# Reading an antibody interface with PilT, one mutant at a time

The starting design is an antibody Fv that sits over the C-terminal helix and tail of PilT, a putative twitching motility protein from bacteria. All structures and binding effects described here are computed, not measured.

Target: MKAVLDTNVLVAGLRSTQGVSHQLLLLENLGQRFTPLLSVPLFLEYEAVLKRSETGVPLAHQDVEIFLDMVLRHAEAVRLYYLWRPVLPDPGDDMVLELAIGGNAAAIVTFNTRDFAEGSKRFGIPILTPREFWRILQRTPT

Starting design: VH: DVQLQESGPGLVKPSQSLSLTCSVTGYSVNRYVTLNWIRQFPGNKLEWMGYILSNGDTLYNPSLKNRVSITRDTSKNQFFLKLNSVTAEDTARYYCTRADPYNVYWGQGTLVTVSA VL: DIVMTQSQKFMSTSVGDRVSITCKASQNVGAYVAWYQQKPGQSPKLLIYSGSTRNTGVPDRFTGSGSGTDFTLTINNMKSEDLADYFCQQAGAGTITFGAGTKLELK

Predicted complex (target, then binder):
């Protein structure tokens, strides 16, 4: 199952070991139960956000890089040959939606479901919270 | 709420293909991820046949040995089962299902008999 | 190739009883087990998913337990409307497979 993880899912999964976002980042799930999609813009956003001190991720910059290298090894890289930029309220949301369209994702996983609702409806891409996606993975063999 | 209805021929001859349609109606937000075909044999045994995801990706039960294909028409809110080279052992009640995060919705099922 | 075994095909019970239906997987399926109820002439209905989580609208007298290979559906304070077939289902090992079912009957 192909899915795009919004950056806030990685933040939540690295800040706490007690939640569903953390479970999604474990190697028994990441790249096994689902295939995370990546583009260059999204990967660069992951790095910038996870290294920002106010984000509250309890990792040194070197450990963020090790984590992101692991994510990259278990992801499907998507090249977007032309960027047809639908106008969304947040430019960060545009890169997630464009990746989901270009990579033919089965879902976008985010805490911010409202910002994707119009794009989701237009392109038929489900927008799921981490808990909703976790529930689907428990019913969906790979 | 979400409703599923199976339709198709109730009688199919051996060696032919079985073709069924699932029509999905009712209020639906983009929260479903899987649409499945499941059959129930005489004697109540259930067998999962396969699914199609919201993006069109499919997974099939290996026991059906490539006899099965699942397709969809998103403009009509329909998805389809094709089962090739049927025998009397394919006689069953065929269900379509939809899984979302909160529930699994089942159609009422359609009986298909494979007989000469 | 995962086999889900429900060793009891039939179980006789009385109203008010505690009933336990077991299901054994042929290999580890984690917590990826669901339980379905099917009454005569009806489609299966989801009771329990993820091993122990009740579906919306399912009475709290239904409980699911177990992980790995051994799973149990327990009905506390059995009621006449609980007479049905019960199926376990795994999704943890590459396919979906169902148990053969357990039919609850009155003594």
């Amino acid at each position: 199952m192909k899915a795009v993880l919004d950056t806030n899912v990685l933040v939540a999964g690295l800040r706490s070991t007690q939640g569903v976002s953390h479970q999604l980042l474990l190697l028994e799930n990441l790249g096994q139960r689902f295939t995370p999609l990546l583009s260059v813009p999204l990967f660069l956003e992951y790095e910038a956000v996870l290294k920002r001190s106010e984000t509250g991720v309890p990792l040194a910059h070197q450990d963020v890089e090790i984590f992101l290298d692991m994510v990259l090894r278990h992801a499907e890289a998507v090249r977007l040959y032309y960027l047809w930029r639908p106008v969304l309220p947040d430019p960060g949301d545009d890169m997630v939606l464009e990746l989901a369209i270009g990579g033919n994702a089965a879902a976008i996983v985010t805490f911010n479901t409202r910002d994707f609702a119009e794009g989701s409806k237009r392109f038929g891409i489900p927008i799921l919270t981490p808990r909703e996606f976790w529930r689907i993975l428990q019913r969906t063999p790979t | 709420d979400v409703q599923l209805q199976e339709s198709g021929p109730g009688l199919v001859k051996p060696s032919q293909s079985l073709s069924l349609t699932c029509s999905v109606t009712g209020y639906s937000v983009n929260r479903y991820v899987t649409l499945n075909w499941i059959r129930q044999f005489p004697g109540n045994k259930l067998e999962w046949m396969g699914y199609i995801l919201s993006n069109g990706d499919t997974l099939y039960n290996p026991s059906l040995k490539n006899r099965v294909s699942i397709t969809r028409d998103t403009s009509k809110n329909q998805f389809f089962l094709k089962l090739n080279s049927v025998t009397a052992e394919d006689t069953a009640r065929y269900y379509c299902t939809r899984a979302d995060p909160y529930n699994v919705y089942w159609g009422q099922g359609t009986l298909v008999t494979v007989s000469a | 190739d995962i086999v889900m075994t429900q060793s009891q095909k039939f179980m006789s019970t009385s109203v008010g009883d505690r009933v336990s239906i077991t299901c054994k997987a042929s290999q580890n399926v984690g917590a990826y087990v669901a339980w379905y109820q099917q009454k005569p002439g009806q489609s299966p209905k989801l009771l329990i998913y993820s091993g122990s989580t009740r579906n919306t609208g399912v009475p709290d007298r239904f409980t699911g337990s177990g992980s790995g290979t051994d799973f149990t559906l327990t009905i506390n304070n059995m009621k006449s409307e609980d007479l049905a077939d019960y199926f376990c289902q795994q999704a943890g090992a590459g396919t979906i497979t169902f148990g053969a079912g357990t039919k609850l009957e009155l003594k």

Numbering runs sequentially along each chain, not by an antibody scheme. Heavy-chain CDR-H3 lies against the target helix from Glu132 to Arg139, and heavy-chain Arg31 forms a salt bridge with Glu132. CDR-H2 reaches the target's Met1, its Asn104 to Ala106 loop and Pro141 in its tail. The light chain meets target Arg33, Gln138 and Pro141, among others.

## 1. Light-chain Ala93 and Gly94

According to the structural model, light-chain p.Ala93Gly with p.Gly94Asn increases binding to the target. Ala93 has no steady contact, whereas Gly93 forms a backbone-to-backbone hydrogen bond with target Thr142. Position 94 only grazes the tail either way, and heavy-chain Asn30 loses its hydrogen bonds to target Ser120. Together the substitutions may help CDR-L3 settle against the tail. This mutant becomes the baseline.

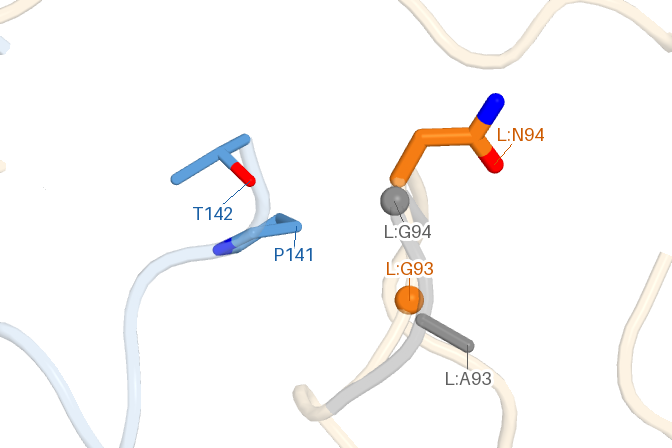
Light-chain p.Ala93Gly and p.Gly94Asn beside target Pro141 and Thr142, with old side chains gray, new ones orange and target residues blue. Only one of the repeated predictions is pictured each time, with dashes for its possible hydrogen bonds; some don't hold up in repeat predictions, and the text doesn't count them.

## 2. Heavy-chain Arg31 and Tyr51, light-chain Tyr32

With heavy-chain p.Arg31His and p.Tyr51Phe plus light-chain p.Tyr32Asn, predicted engagement with the target fades sharply. His31 gives up the salt bridge to target Glu132. Phe51 still rests on the tail but lacks the hydroxyl that bonds to the backbone of target Pro141. Asn32 loses the tyrosine's packing against target Arg33 and Gln138. The pose also shifts, and no single loss can take the blame.

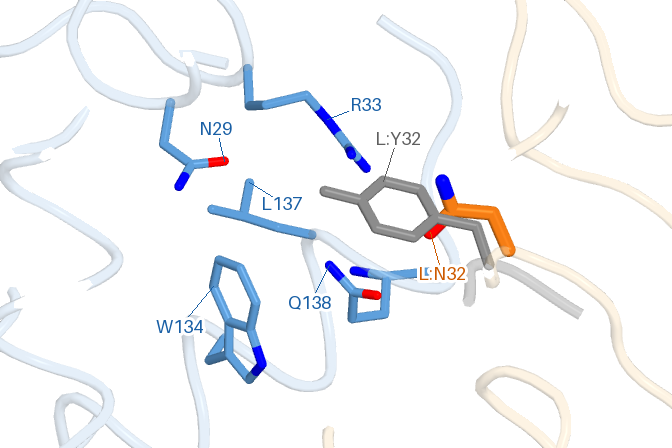
Light-chain p.Tyr32Asn near target Arg33, Leu137 and Gln138.

## 3. Heavy-chain Ser54, light-chain Thr95

Under heavy-chain p.Ser54Gly and light-chain p.Thr95Ser, predicted affinity drops steeply. In the baseline, Ser54 hydrogen-bonds to the backbone of target Ala106 and leans on Pro126, while Thr95 only brushes Pro141. The mutant cannot be placed reliably, so losing the serine's anchor is a plausible but unconfirmed cause.

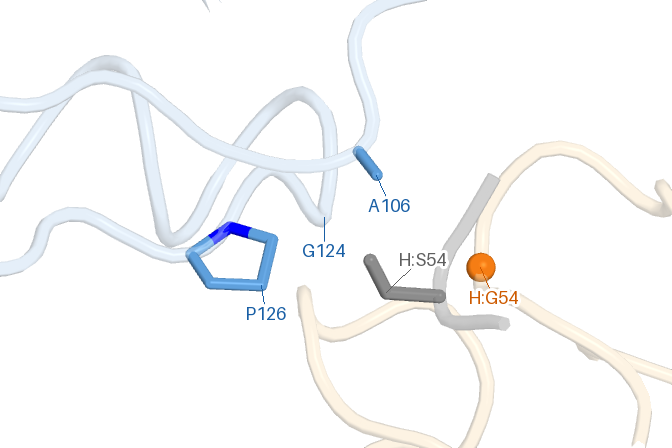
Heavy-chain p.Ser54Gly, laid onto the baseline pose, near target Ala106 and Pro126.

## 4. Heavy-chain Arg31 and Tyr102, light-chain Ala91

Computed against the baseline, heavy-chain p.Arg31Ser and p.Tyr102Asp with light-chain p.Ala91Ser come out positive for binding. Ser31 surrenders the salt bridge to target Glu132. Asp102 trades the tyrosine's contacts with target Glu132 and Arg135 for a salt bridge to Arg135, which light-chain Tyr49 releases. Ser91 stays against target Arg139 and hydrogen-bonds to the Gln138 backbone, where alanine had a backbone bond to Arg33.

The new polar pairings may outweigh the losses, though their shares cannot be separated. All three substitutions join the baseline.

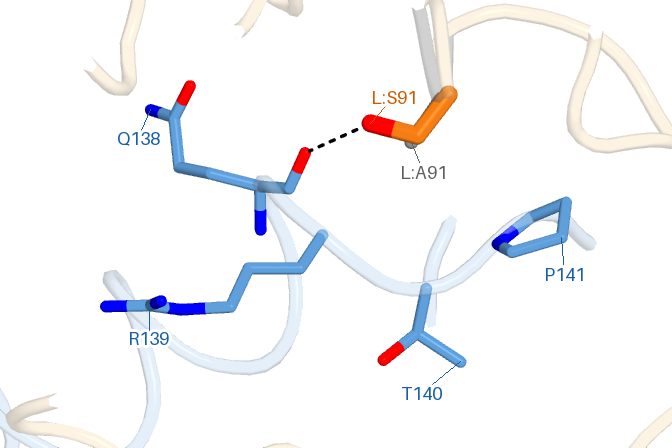
Light-chain p.Ala91Ser beside target Gln138, Arg139, Thr140 and Pro141.

## 5. Heavy-chain Asn30 and Ser54

In the structural model, heavy-chain p.Asn30Ser with p.Ser54Leu leaves binding essentially unaffected. Position 30 has little contact to lose. Leu54 drops the hydrogen bond to target Ala106 but stays against Pro126, and heavy-chain Ser31 gains a bond to the backbone of target Ile127. The Ser54 hydroxyl therefore looks replaceable here, perhaps because packing survives. The baseline is unchanged.

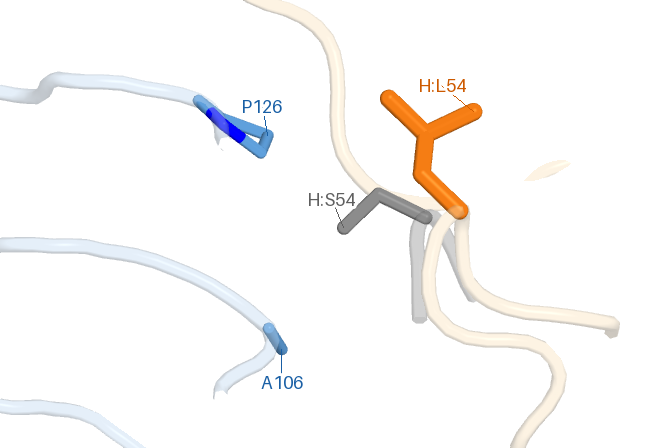
Heavy-chain p.Ser54Leu beside target Ala106 and Pro126.

## 6. Heavy-chain Tyr51 and Asp102

The heavy-chain p.Tyr51Phe and p.Asp102Leu mutant's engagement is expected to fade greatly. Phe51 keeps its packing but cannot hydrogen-bond to target Pro141, and neutral Leu102 cannot form the salt bridge with Arg135. Heavy-chain Trp48 also loses its contact with Pro141. Hydrophobic surface seems a poor replacement for at least one of these polar interactions.

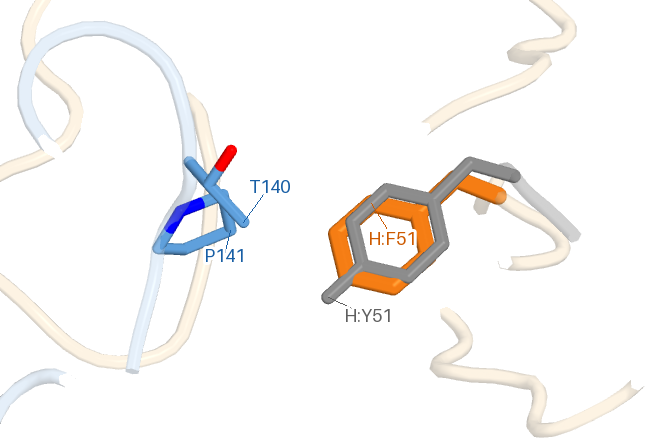
Heavy-chain p.Tyr51Phe beside target Thr140 and Pro141.

## 7. Heavy-chain Ser54, Asp100 and Pro101

Under heavy-chain p.Ser54Tyr, p.Asp100Ile and p.Pro101Gln, modelled affinity goes far down. In the baseline, the backbones of Asp100 and Pro101 hydrogen-bond to target Arg139, the proline ring lies on Glu132 and Ile136, and Ser54 meets Ala106 and Pro126. Removing proline may loosen the loop, but with no dependable pose for the mutant, its contacts are unknown.

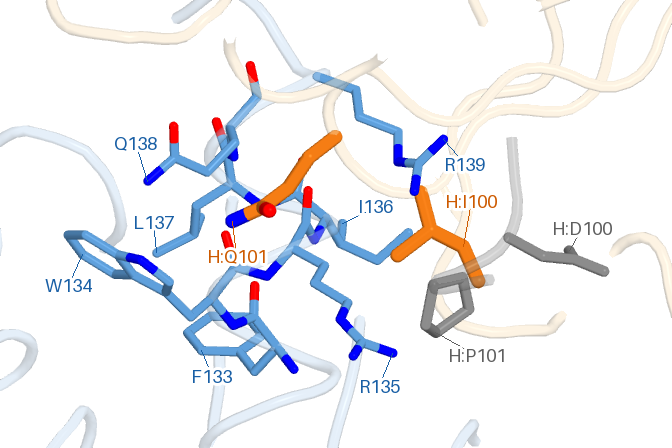
Heavy-chain p.Asp100Ile and p.Pro101Gln, laid onto the baseline pose, near target Arg135, Ile136 and Arg139.

## 8. Heavy-chain Leu53, light-chain Ser91

Relative to the baseline, the computed outcome of heavy-chain p.Leu53Phe with light-chain p.Ser91Asn is strongly negative for binding. Phe53 keeps target Met1 and adds Thr140. Asn91 keeps the serine's contacts and adds target Arg33, Thr140 and Pro141. Elsewhere, however, heavy-chain Trp48 and Leu59 come off Pro141, and the heavy-chain Asn55 backbone loses its bond to target Asn104. The larger side chains may gain their contacts by displacing their neighbours.

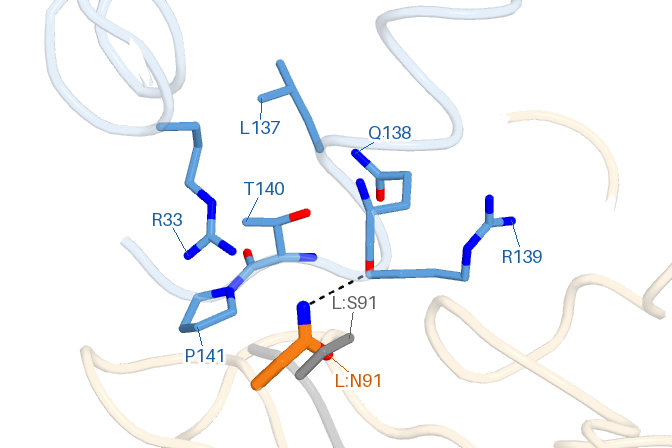
Light-chain p.Ser91Asn among target Arg33, Gln138, Arg139, Thr140 and Pro141.

## 9. Heavy-chain Asn103, light-chain Tyr32

According to the model, heavy-chain p.Asn103Tyr with light-chain p.Tyr32Phe greatly decreases binding. Baseline Asn103 only skims target Arg139, while Tyr32 lies against Arg33 and Gln138. Added bulk at 103 or the missing hydroxyl at 32 could matter, but the mutant's placement is too uncertain to tell.

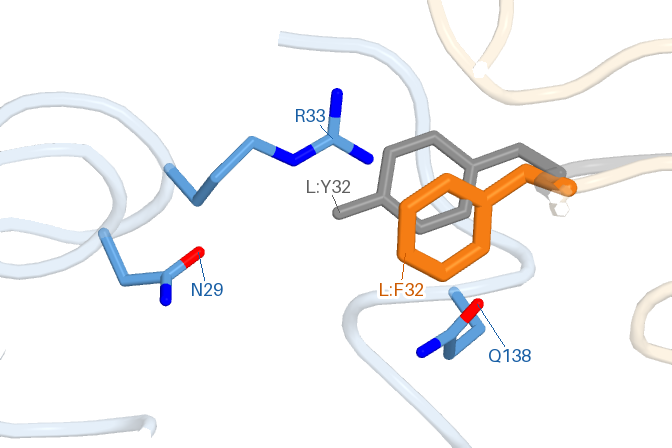
Light-chain p.Tyr32Phe, laid onto the baseline pose, near target Asn29, Arg33 and Gln138.

## 10. Light-chain Ala31, Tyr32 and Gly93

With light-chain p.Ala31Met, p.Tyr32His and p.Gly93Ala, predicted engagement fades. Position 31 has no stable contact either way. His32 keeps target Arg33 but loses Gln138, which may explain the decline. Ala93 retains the backbone bond to target Thr142, so that bond does not require glycine.

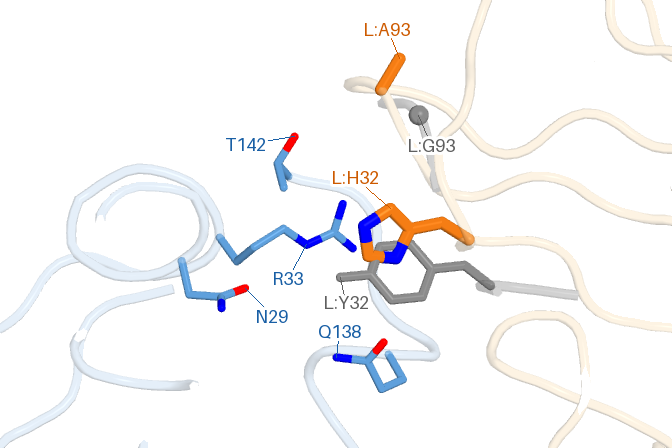
Light-chain p.Tyr32His and p.Gly93Ala with target Arg33, Gln138 and Thr142.

## 11. Heavy-chain Asn55 and Asn103

Under heavy-chain p.Asn55Phe and p.Asn103Glu, computed affinity falls sharply. Baseline Asn55 nestles against target Asn104 to Ala106, and its amide bonds to the Asn104 backbone, something a phenyl ring cannot do. Asn103 is only lightly in touch with target Arg139. No trustworthy pose emerges, so disruption around position 55 remains an inference.

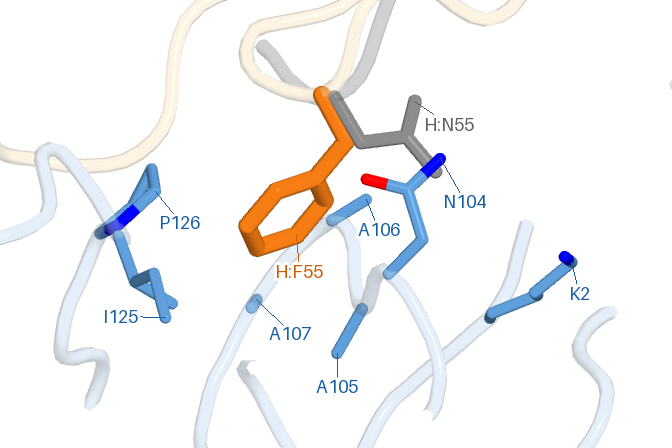
Heavy-chain p.Asn55Phe, laid onto the baseline pose, near target Asn104, Ala105 and Ala106.

## 12. Heavy-chain Leu59, light-chain Tyr49

Computed against the baseline, heavy-chain p.Leu59Met with light-chain p.Tyr49Lys is heavily negative for binding. Leu59 normally presses on target Pro141, and framework Tyr49 sits at the edge of Arg135 and Arg139. Those arginines could repel a lysine, although the mutant yields no reliable structure to check this against.

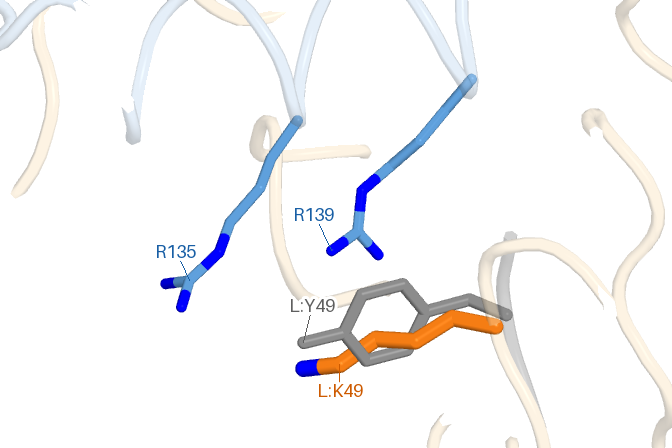
Light-chain p.Tyr49Lys, laid onto the baseline pose, near target Arg135 and Arg139.

## 13. Heavy-chain Thr34, light-chain Tyr32 and Ser91

The model predicts that heavy-chain p.Thr34Val with light-chain p.Tyr32Phe and p.Ser91Lys decreases binding by a wide margin. Val34 packs more closely on target Thr140, Lys91 adds contacts with Gln138 and Arg139, and Phe32 keeps Arg33 but loses Gln138. The contacts alone do not explain so large a drop. Placing a positive charge beside Arg139 may contribute.

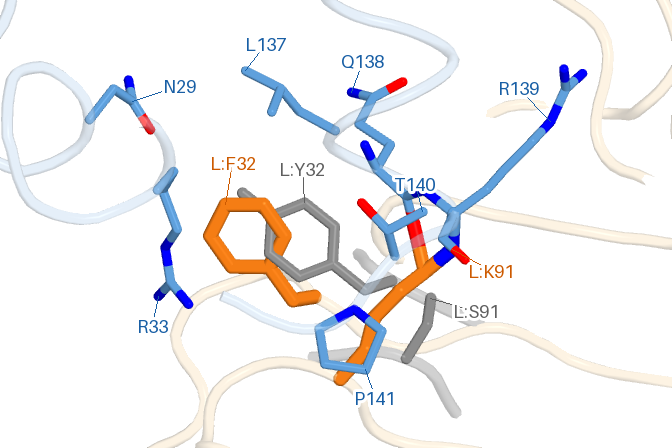
Light-chain p.Ser91Lys and p.Tyr32Phe among target Arg33, Gln138 and Arg139.

## 14. Heavy-chain Leu53 and Pro101

The heavy-chain p.Leu53Trp and p.Pro101Gln mutant's engagement is predicted to weaken severely. In the baseline, Leu53 touches target Met1 and Pro101 rests on the helix while bonding to Arg139. Tryptophan may be too bulky, and glutamine lacks proline's backbone restraint. The mutant's pose is unresolved, leaving both explanations open.

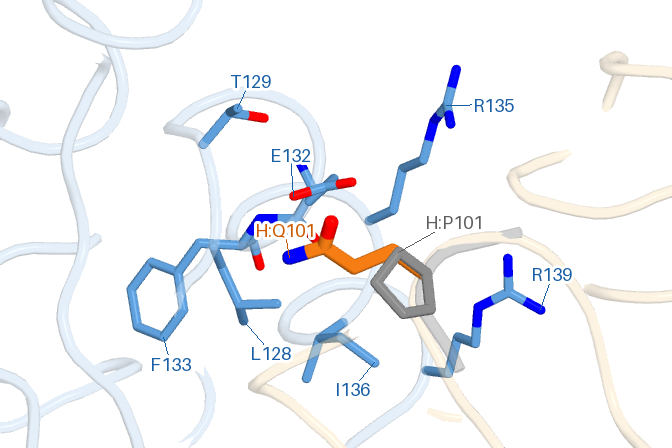
Heavy-chain p.Pro101Gln, laid onto the baseline pose, near target Glu132, Ile136 and Arg139.

## 15. Light-chain Gly30 and Ile96

Under light-chain p.Gly30Lys and p.Ile96Leu, predicted affinity goes up. Gly30 has no lasting contact, but the long, positive Lys30 reaches target Glu28 to form a salt bridge. Leu96 lies on target Pro141 as isoleucine does, and heavy-chain Leu59 gains contact with Thr142. The charge pair is an appealing explanation, though a better fit around the tail may also count. Both substitutions enter the baseline.

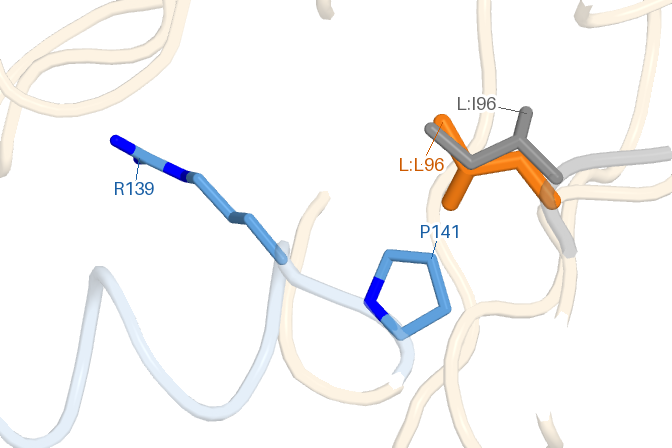
Light-chain p.Ile96Leu beside target Arg139 and Pro141.

## 16. Heavy-chain Ala99, light-chain Thr95

Against this baseline, the computed outcome of heavy-chain p.Ala99Leu with light-chain p.Thr95Ser is about flat for binding. Leu99 packs against target Ile136 and Arg139, where alanine hardly reaches, and position 95 still just brushes Pro141. Meanwhile, Arg139 loses its hydrogen bonds with heavy-chain Asp100 and Pro101 and its packing with heavy-chain Val104. Gains and losses appear to cancel, and neither substitution is kept.

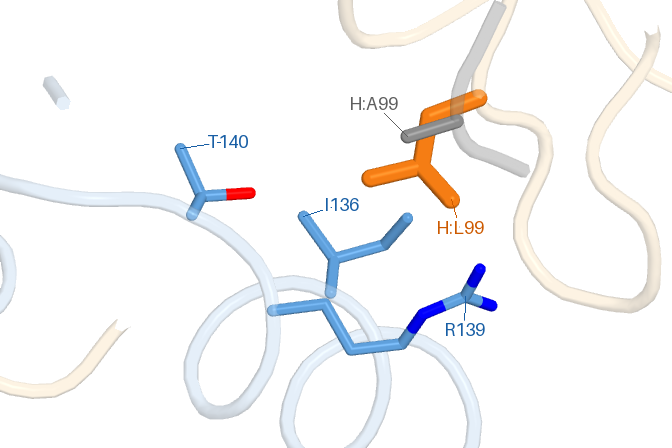
Heavy-chain p.Ala99Leu near target Ile136, Arg139 and Thr140.

## The resulting design

Mutant 15 is the best overall, with a confidently modelled interface and far better predicted binding than the start. It carries heavy-chain p.Arg31Ser and p.Tyr102Asp, and light-chain p.Gly30Lys, p.Ala91Ser, p.Ala93Gly, p.Gly94Asn and p.Ile96Leu.

Final design: VH: DVQLQESGPGLVKPSQSLSLTCSVTGYSVNSYVTLNWIRQFPGNKLEWMGYILSNGDTLYNPSLKNRVSITRDTSKNQFFLKLNSVTAEDTARYYCTRADPDNVYWGQGTLVTVSA VL: DIVMTQSQKFMSTSVGDRVSITCKASQNVKAYVAWYQQKPGQSPKLLIYSGSTRNTGVPDRFTGSGSGTDFTLTINNMKSEDLADYFCQQSGGNTLTFGAGTKLELK

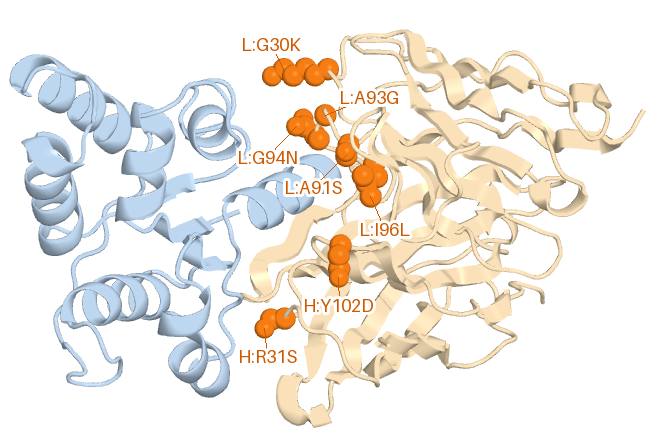
The whole final complex, with the target pale blue, the binder pale orange and side chains that differ from the start as orange spheres.

## What PilT wants from a binder

The predictions favor a close fit around the target's tail. Target Pro141 is enclosed by heavy-chain Trp48, Tyr51 and Leu59 and light-chain Leu96, with the Tyr51 hydroxyl bonding to its backbone. The light-chain backbone at position 93 holds target Thr142.

Along the helix, they favor heavy-chain Pro101 in a loop that offers its backbone to target Arg139, a small polar serine at light-chain 91, and tyrosine at light-chain 32 spanning target Arg33 and Gln138. Heavy-chain Ser31 and Asp102 belong to a favored combination, although the aspartate's salt bridge to target Arg135 is not seen in the final model.

In heavy-chain CDR-H2, the preferred pattern is leucine at 53 against target Met1, a side chain at 54 that reaches Pro126, and asparagine at 55 for the Asn104 loop. At the rim, light-chain Lys30 complements target Glu28.

The predictions disfavor mutants with aromatics at heavy-chain 53 or 55, longer side chains at light-chain 91, lysine near the target's arginines, or replacements for heavy-chain Tyr51, heavy-chain Pro101 or light-chain Tyr32. Each warning comes from combined substitutions, so individual blame is tentative. Extra local contacts are not enough in these models, particularly when they cost the grip on Arg139 or Pro141.